# Shaping a minibinder for a CheW-like protein

Target, a CheW-like domain-containing protein from an endosymbiont of Galathealinum brachiosum: MSEEIKCMILKINGDELLMPNASVAEIIPIKNIINVANKPAWMLGYLDWRGHSVPLVSFEAMGEVRMPSLASGNVKAAVLFSIGEDSNFPFMSILMQDAPSIINVKEADVISNKEKINHPAVGDKVMMADGTYSIINLEKLESIVKEVMTH

Starting binder, 69 residues: MISEEKLKKLDAFLSRNGGWRIYEFSQEGDRYRLIIKDPDDEEEFEFEGKDSEALIALAYLKLQEERRR

This is the structural model for those sequences.
């Protein structure tokens, strides 16, 4: 019997991210982004969510010169649980370009993709029947976001 | 072909994220088997298939799922 992992596919500009569904706290509309000065282009600002100040980032901008579009009237954020044990950093979020999907991932469905990985928070690339996906390294993502957060 | 560096990276990731470890990585014929266990050996996850690097990718996914108890 194959192990089965319930995953969410997050659609970003030019890629599709694969992560465990359990890592996603909530998908929310983006209404108000609290801007901060002197941050990398991929650090879009902060969202006020359930009493938390949650950083909102552009995943694709971290590894490429490609930028997300905020001109669409219906972009969303995926609020993610942090994987680390830092109680001062419980959540982060990723800007999505389209509605997410849920898929159950089995061993038989996955083939490693030998493509070169040029993004610091991509752990691996895989092929499945419907295309290729970047498996997110949540530990690396958290580390990158924490490094630019200052008080 | 099995990348020793990728296995070491996975093992380090598992250890940092809950004290998990690679319990077994073996090959029989053209199939590979990967077992990871928690620090108390109370839980384990097993992956088996012909693509050893895909098993490593699945272990990353599964561990990240488990960190969200």
């Amino acid at each position: 019997m194959s192990e089965e992992i319930k995953c969410m596919i997050l659609k970003i500009n030019g890629d599709e991210l694969l992560m465990p569904n359990a890592s996603v706290a909530e998908i929310i509309p983006i209404k108000n982004i609290i801007n901060v000065a002197n941050k990398p282009a991929w650090m879009l600002g902060y969202l006020d969510w359930r009493g938390h100040s949650v950083p909102l980032v552009s995943f694709e901008a971290m590894g490429e010169v490609r930028m997300p579009s905020l001109a669409s009237g219906n972009v969303k954020a995926a609020v993610l649980f942090s994987i680390g044990e830092d109680s001062n950093f419980p959540f982060m979020s990723i800007l999505m370009q389209d509605a997410p999907s849920i898929i159950n991932v089995k061993e038989a469905d996955v083939i490693s993709n030998k493509e070169k990985i040029n993004h610091p928070a991509v752990g691996d690339k895989v092929m499945m029947a419907d295309g290729t996906y970047s498996i997110i390294n949540l530990e690396k993502l958290e580390s990158i976001v924490k490094e630019v957060m200052t008080h | 072909m099995i990348s020793e560096e990728k296995l070491k990276k996975l093992d380090a990731f598992l250890s940092r994220n809950g004290g998990w470890r690679i319990y077994e990585f073996s090959q029989e014929g053209d199939r590979y088997r990967l077992i990871i266990k928690d620090p108390d050996d109370e839980e384990e996850f097993e992956f088996e298939g012909k693509d050893s690097e895909a098993l490593i990718a699945l272990a990353y996914l599964k561990l990240q799922e488990e960190r969200r108890r």

The binder's second helix lies across a hydrophobic target patch including Ile5, Leu18, Pro20 and Ile135, bordered by the acidic Glu107, Asp124 and Glu139. All structures and binding outcomes here are computed predictions, not measurements. Each candidate changes the template, the best design so far.

## Candidate 1

Q: Binder Arg16 packs against target Glu139 and forms a salt bridge with it. Is Arg16Lys predicted to bind better, worse or the same?

A: Better, and it becomes the template. Lysine keeps the packing without the bridge. Binder Lys6 and Lys9 gain polar contacts with target Asp124 and Val122, so the first helix may sit more favorably.

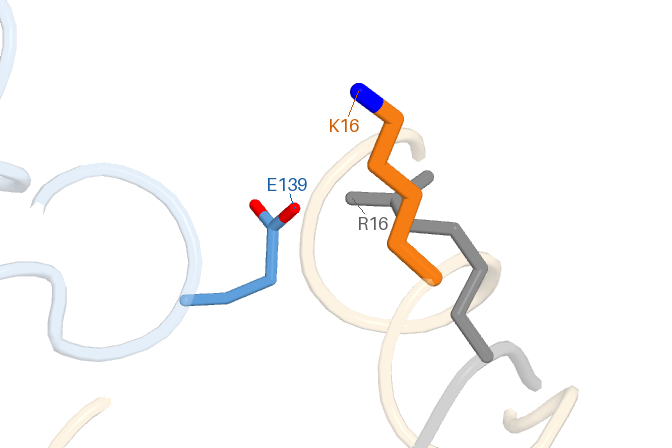
Arg16Lys beside target Glu139, with the old side chain gray, the new one orange and target residues blue. Throughout, dashed lines are the polar contacts of just the one model drawn; the text counts only contacts that most of the models share.

## Candidate 2

Q: Binder Glu65 rests on target Pro20. How does Glu65Asp compare with the template in predicted binding?

A: Worse. Aspartate touches target Ile5 and Pro20, but binder Leu61 loses Ile5. The shorter acid may disturb nearby hydrophobic packing.

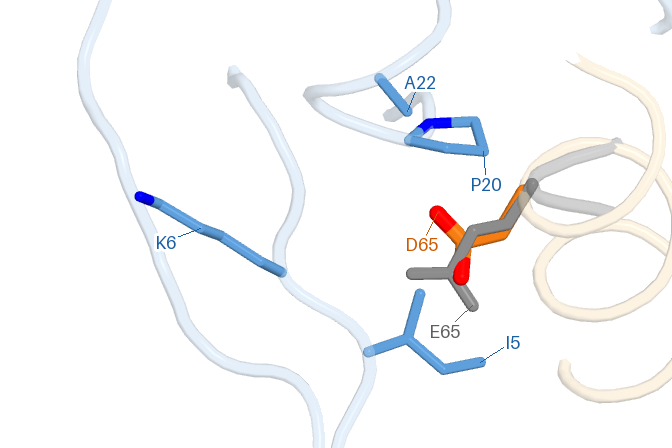
Glu65Asp with target Ile5, Lys6, Pro20 and Ala22.

## Candidate 3

Q: Binder Phe25 has no lasting target contact, and Glu48 makes a backbone hydrogen bond to target Glu107. Which way do Phe25Leu and Glu48Thr push predicted binding?

A: Upward, and both enter the template. Thr48 keeps that bond and adds another to Glu107, while Leu25 stays off the interface. Replacing an acid beside an acid plausibly helps, though neither change is tested alone.

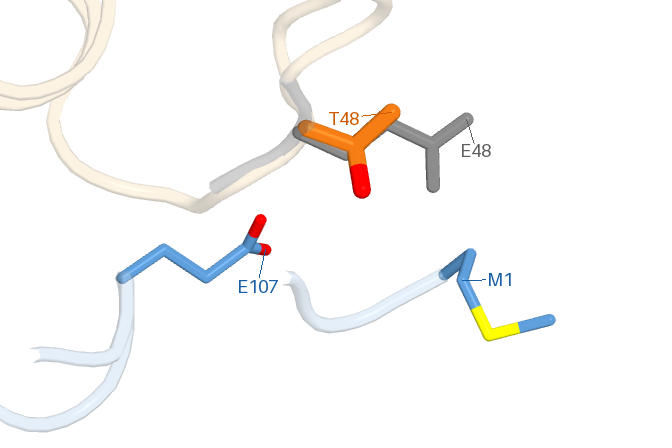
Glu48Thr with target Met1 and Glu107.

## Candidate 4

Q: Binder Ala54 packs against target Val110, and Arg68 against target Ala22 and Phe81. Are Ala54Gly and Arg68Asp worth pursuing?

A: No, predicted binding is far worse. Gly54 only grazes the target, and Asp68 trades its hydrophobic partners for a hydrogen bond to target Ser23. Lost packing at either position could be responsible, and glycine may also loosen the helix.

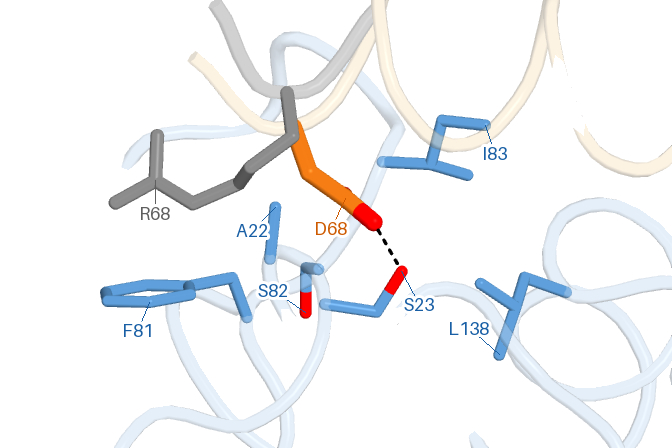
Arg68Asp with target Ala22, Ser23 and Phe81.

## Candidate 5

Q: Binder Lys16 leans on target Glu139. Is Lys16Arg predicted to be better, worse or a tie?

A: Worse. The salt bridge returns, but binder Ala57 loses its backbone bond to target Asp124, and binder Tyr60 its packing on target Gly123. The bridge may not repay losses elsewhere.

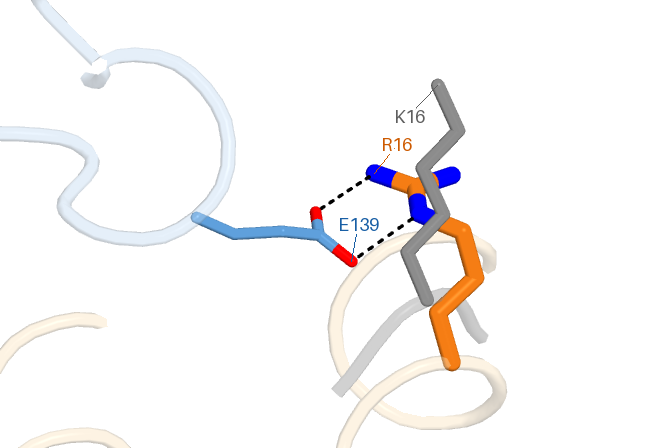
Lys16Arg beside target Glu139.

## Candidate 6

Q: Binder Lys9 brushes target Ile117, Val122 and Gly123, Ile56 brushes target Asp124, and Asp41 has no stable contact. How do Lys9Arg, Asp41Gly and Ile56Val together compare with the template?

A: Predicted binding is better, and all three are kept. Arg9 and Val56 touch only lightly and Gly41 has no partner, so contacts do not explain the gain.

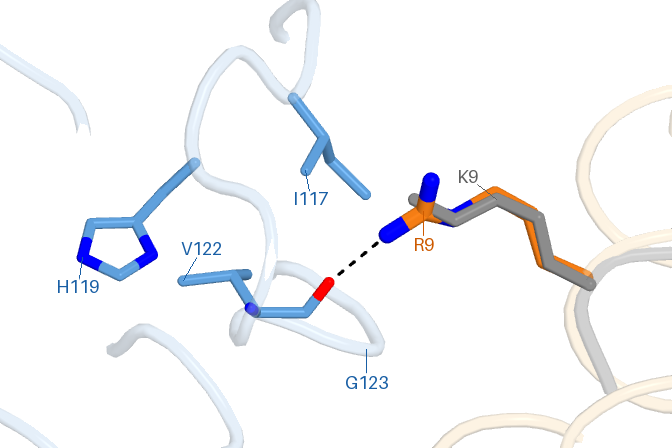
Lys9Arg with target Ile117, Val122 and Gly123.

## Candidate 7

Q: Binder Glu53 forms a salt bridge with target Lys114. Where does Glu53Asn move predicted binding?

A: Hardly anywhere, so the template stays. Asparagine packs against target Ser112 instead, suggesting that the bridge is dispensable.

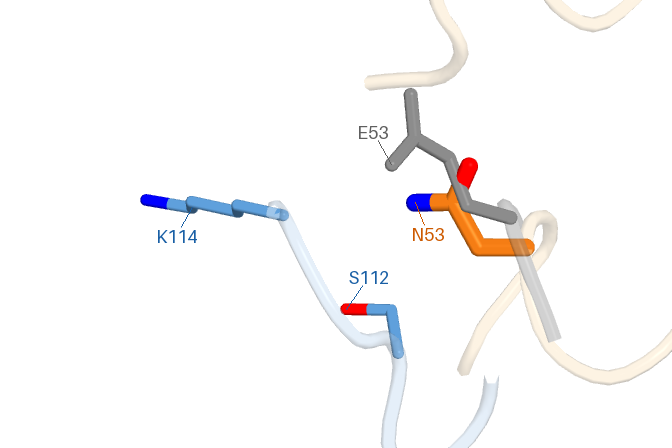
Glu53Asn with target Ser112 and Lys114.

## Candidate 8

Q: Binder Phe13 touches target Asn137, Tyr60 contacts target Gly123 and Asp124, and Arg68 touches target Ala22 and Phe81. Are Phe13Met, Tyr60Pro and Arg68Phe worth pursuing?

A: Not for predicted binding, which is about unchanged. Met13 keeps Asn137, Pro60 loses contact, and Phe68 spreads onto further target residues, including Ile83 and Leu138. Broader hydrophobic packing may offset losing the tyrosine.

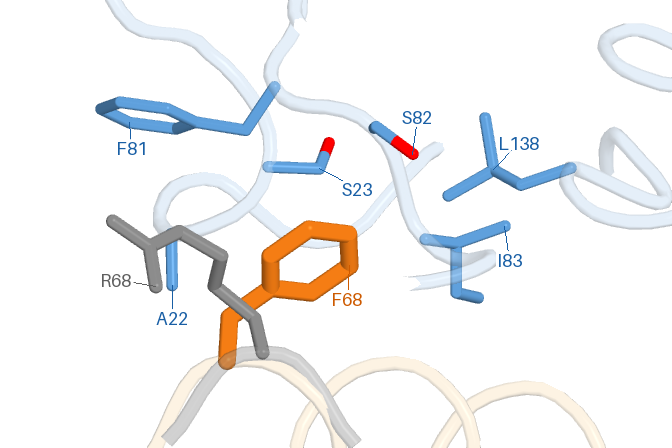
Arg68Phe with target Ala22, Phe81, Ile83 and Leu138.

## Candidate 9

Q: Binder Ser3 has no regular partner, and Glu65 touches target Pro20. Are Ser3Asp and Glu65Asp together predicted to be better, worse or a tie?

A: Roughly a tie. Asp3 stays clear, while Asp65 again gains target Ile5 as binder Leu61 loses it. The contacts leave unclear why the earlier penalty disappears.

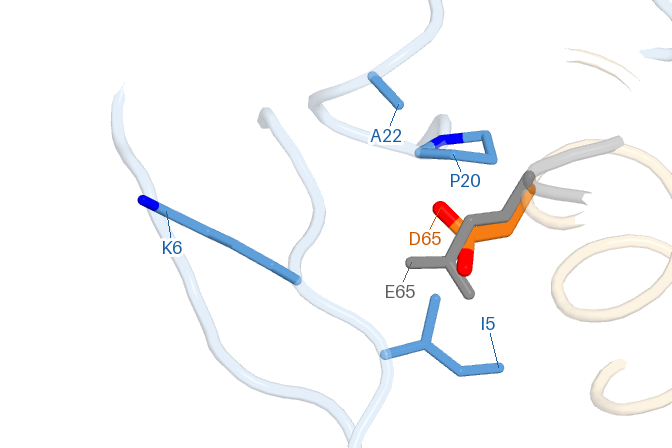
Glu65Asp with target Ile5 and Pro20.

## Candidate 10

Q: Binder Lys16 touches target Glu139, and Glu65 touches target Pro20. How do Lys16Arg and Glu65Asp together compare with the template?

A: About the same in predicted binding. Arg16 packs on Glu139 near the like-charged target Lys140, and Asp65 adds target Ile5. Each fared worse alone, but here neighboring contacts survive, so their cost may depend on context.

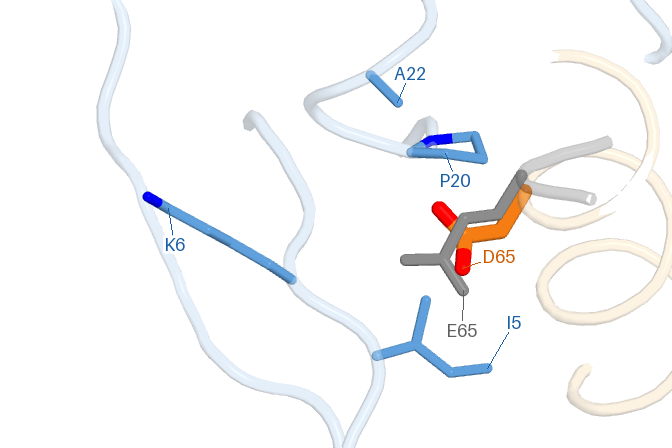
Glu65Asp near target Ile5, Pro20 and Ala22.

## Candidate 11

Q: Binder Arg9 skims target Ile117 and Gly123, Ala57 contacts target Asp124, and Gln64 hydrogen-bonds to the backbone of target Ile136 and Leu138. Which way do Arg9Phe, Ala57Ser and Gln64Arg push predicted binding?

A: Downward. Phe9 grazes target Asn137, Ser57 bonds to Asp124, and Arg64 swaps the backbone bonds for a salt bridge with target Glu139. Losing glutamine's amide, which both donates and accepts hydrogen bonds, is a likely but unisolated cause.

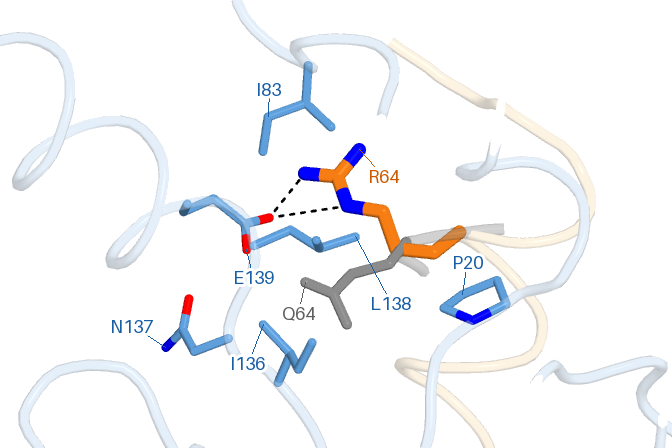
Gln64Arg with target Pro20, Ile136, Leu138 and Glu139.

## Candidate 12

Q: Binder Asn17 rests against target Glu139, while Glu66 and Arg69 lack steady partners. Are Asn17Val, Glu66His and Arg69Gln worth pursuing?

A: Yes, predicted binding improves, and all three join the template. Val17 adds target Ile83, while His66 and Gln69 remain unengaged. The new hydrophobic contact may help, though the changes are only tested together.

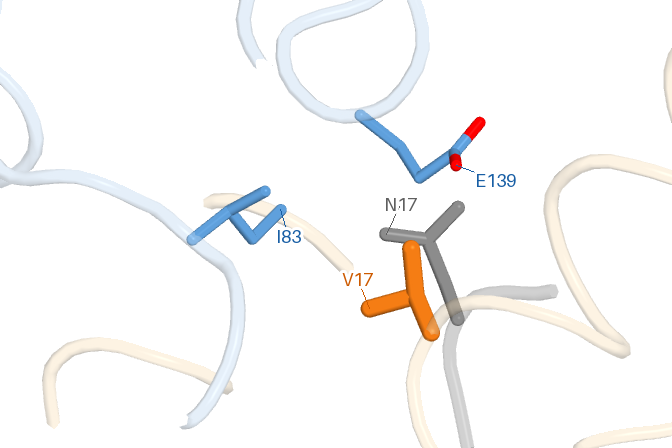
Asn17Val with target Ile83 and Glu139.

## Candidate 13

Q: Binder Asp38 has no lasting contact, Glu65 touches target Ile5 and Pro20 near Glu3, and Arg67 packs on target Ile83 and pairs with Glu85. Are Asp38Ser, Glu65Asp and Arg67Leu predicted to be better, worse or a tie?

A: Essentially a tie. Ser38 stays unengaged, Asp65 keeps its packing without crowding Glu3, and Leu67 retains only Ile83. Relieved repulsion may balance the lost salt bridge.

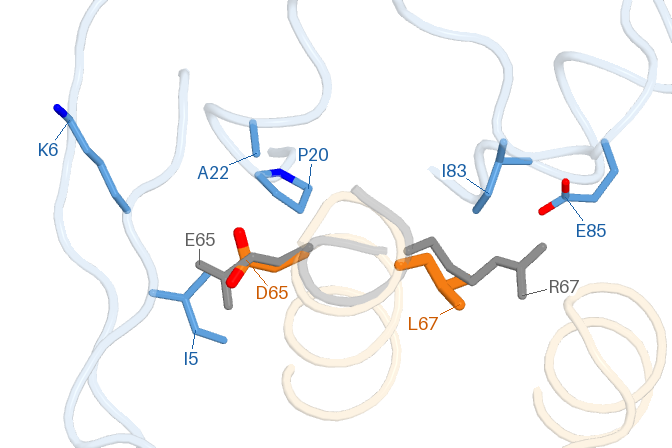
Glu65Asp and Arg67Leu with target Ile5, Pro20, Ile83 and Glu85.

## Candidate 14

Q: Binder Asp51 bonds to the backbone of target Ser112, Ala54 touches target Val110 and Ile111, and Arg67 contacts target Ile83 and Glu85. How do Asp51Asn, Ala54Val and Arg67Ala compare with the template?

A: Predicted binding is about the same. Asn51 bonds to Ser112, Val54 adds target Glu107 and Ser112, and Ala67 keeps Ile83. Again the Glu85 bridge looks expendable.

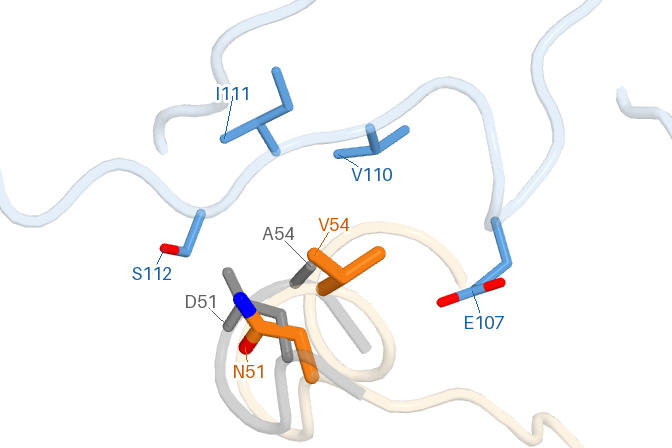
Ala54Val and Asp51Asn with target Glu107, Val110, Ile111 and Ser112.

## Candidate 15

Q: Binder Arg9 packs on target Ile117, Thr48 bonds to target Glu107, and Glu53 engages target Ser112 and Lys114. Where do Arg9Leu, Thr48Tyr and Glu53Leu move predicted binding?

A: Sharply downward. Leu9 loses contact, Tyr48 keeps only the backbone bond, and Leu53 merely packs on Ser112. Removing several polar interactions at once probably costs more than these greasier side chains return.

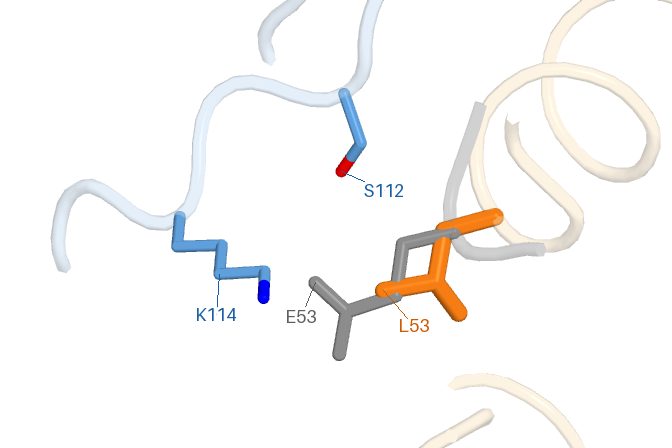
Glu53Leu with target Ser112 and Lys114.

## Candidate 16

Q: Binder Arg9 touches target Ile117, and Ala54 touches target Val110 and Ile111. Are Arg9Trp and Ala54Val worth pursuing?

A: No, predicted binding is worse. Trp9 shifts to target Gly123, Asp124 and Asn137, and Val54 adds target Ser112. Binder Lys6, Phe13 and Val17 each lose a partner, suggesting that the bulky ring displaces the first helix, though valine may contribute.

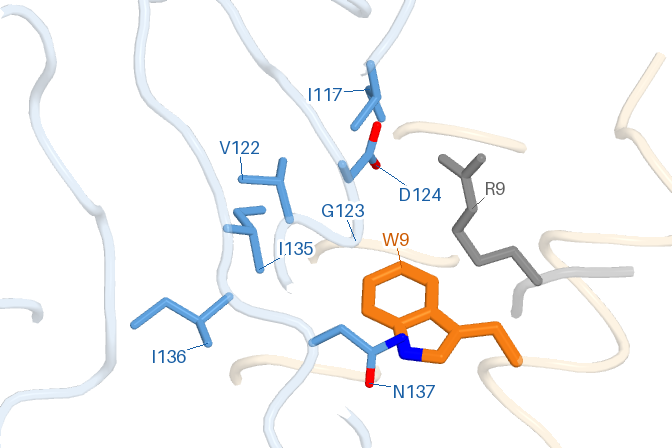
Arg9Trp with target Ile117, Gly123, Asp124 and Asn137.

## What this target wants

Candidate 12 is the best overall, with a confidently modeled interface and predicted binding far better than the start. It carries Lys9Arg, Arg16Lys, Asn17Val, Phe25Leu, Asp41Gly, Glu48Thr, Ile56Val, Glu66His and Arg69Gln.

Final binder: MISEEKLKRLDAFLSKVGGWRIYELSQEGDRYRLIIKDPDGEEEFEFTGKDSEALVALAYLKLQEHRRQ

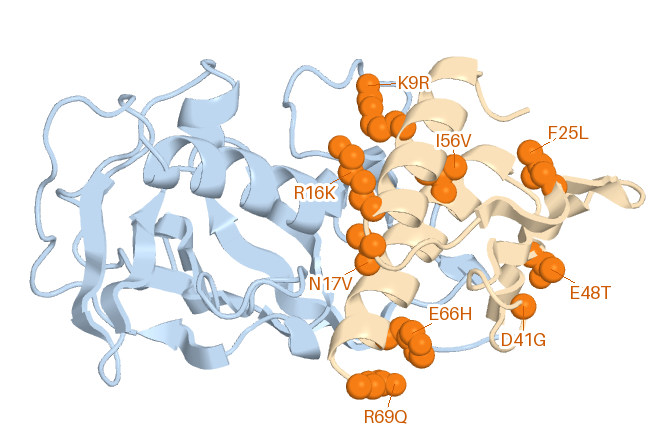
The final complex, with the target pale blue, the binder pale orange and side chains that differ from the start as orange spheres.

The predictions favor a second helix that fits the hydrophobic patch closely. Binder Leu61, never varied, covers target Ile5, Leu18 and Ile135, while Gln64 supplies an amide for the target backbone. Position 54 suits a small nonpolar side chain, and 68 a long or aromatic one against target Phe81.

Around that core, the favored designs have lysine at binder position 16, a hydrophobic residue at 17 facing target Ile83, a small hydrogen-bonding residue at 48 facing target Glu107, and polar residues at 51 and 53 near target Ser112. The salt bridges from binder positions 16, 53 and 67 appear optional.

The predictions discourage pairing Gly54 with Asp68, trading Gln64's backbone bonds for charge, and stripping several polar contacts together. Every candidate with a hydrophobic residue at binder position 9 also fares worse, although always alongside other changes.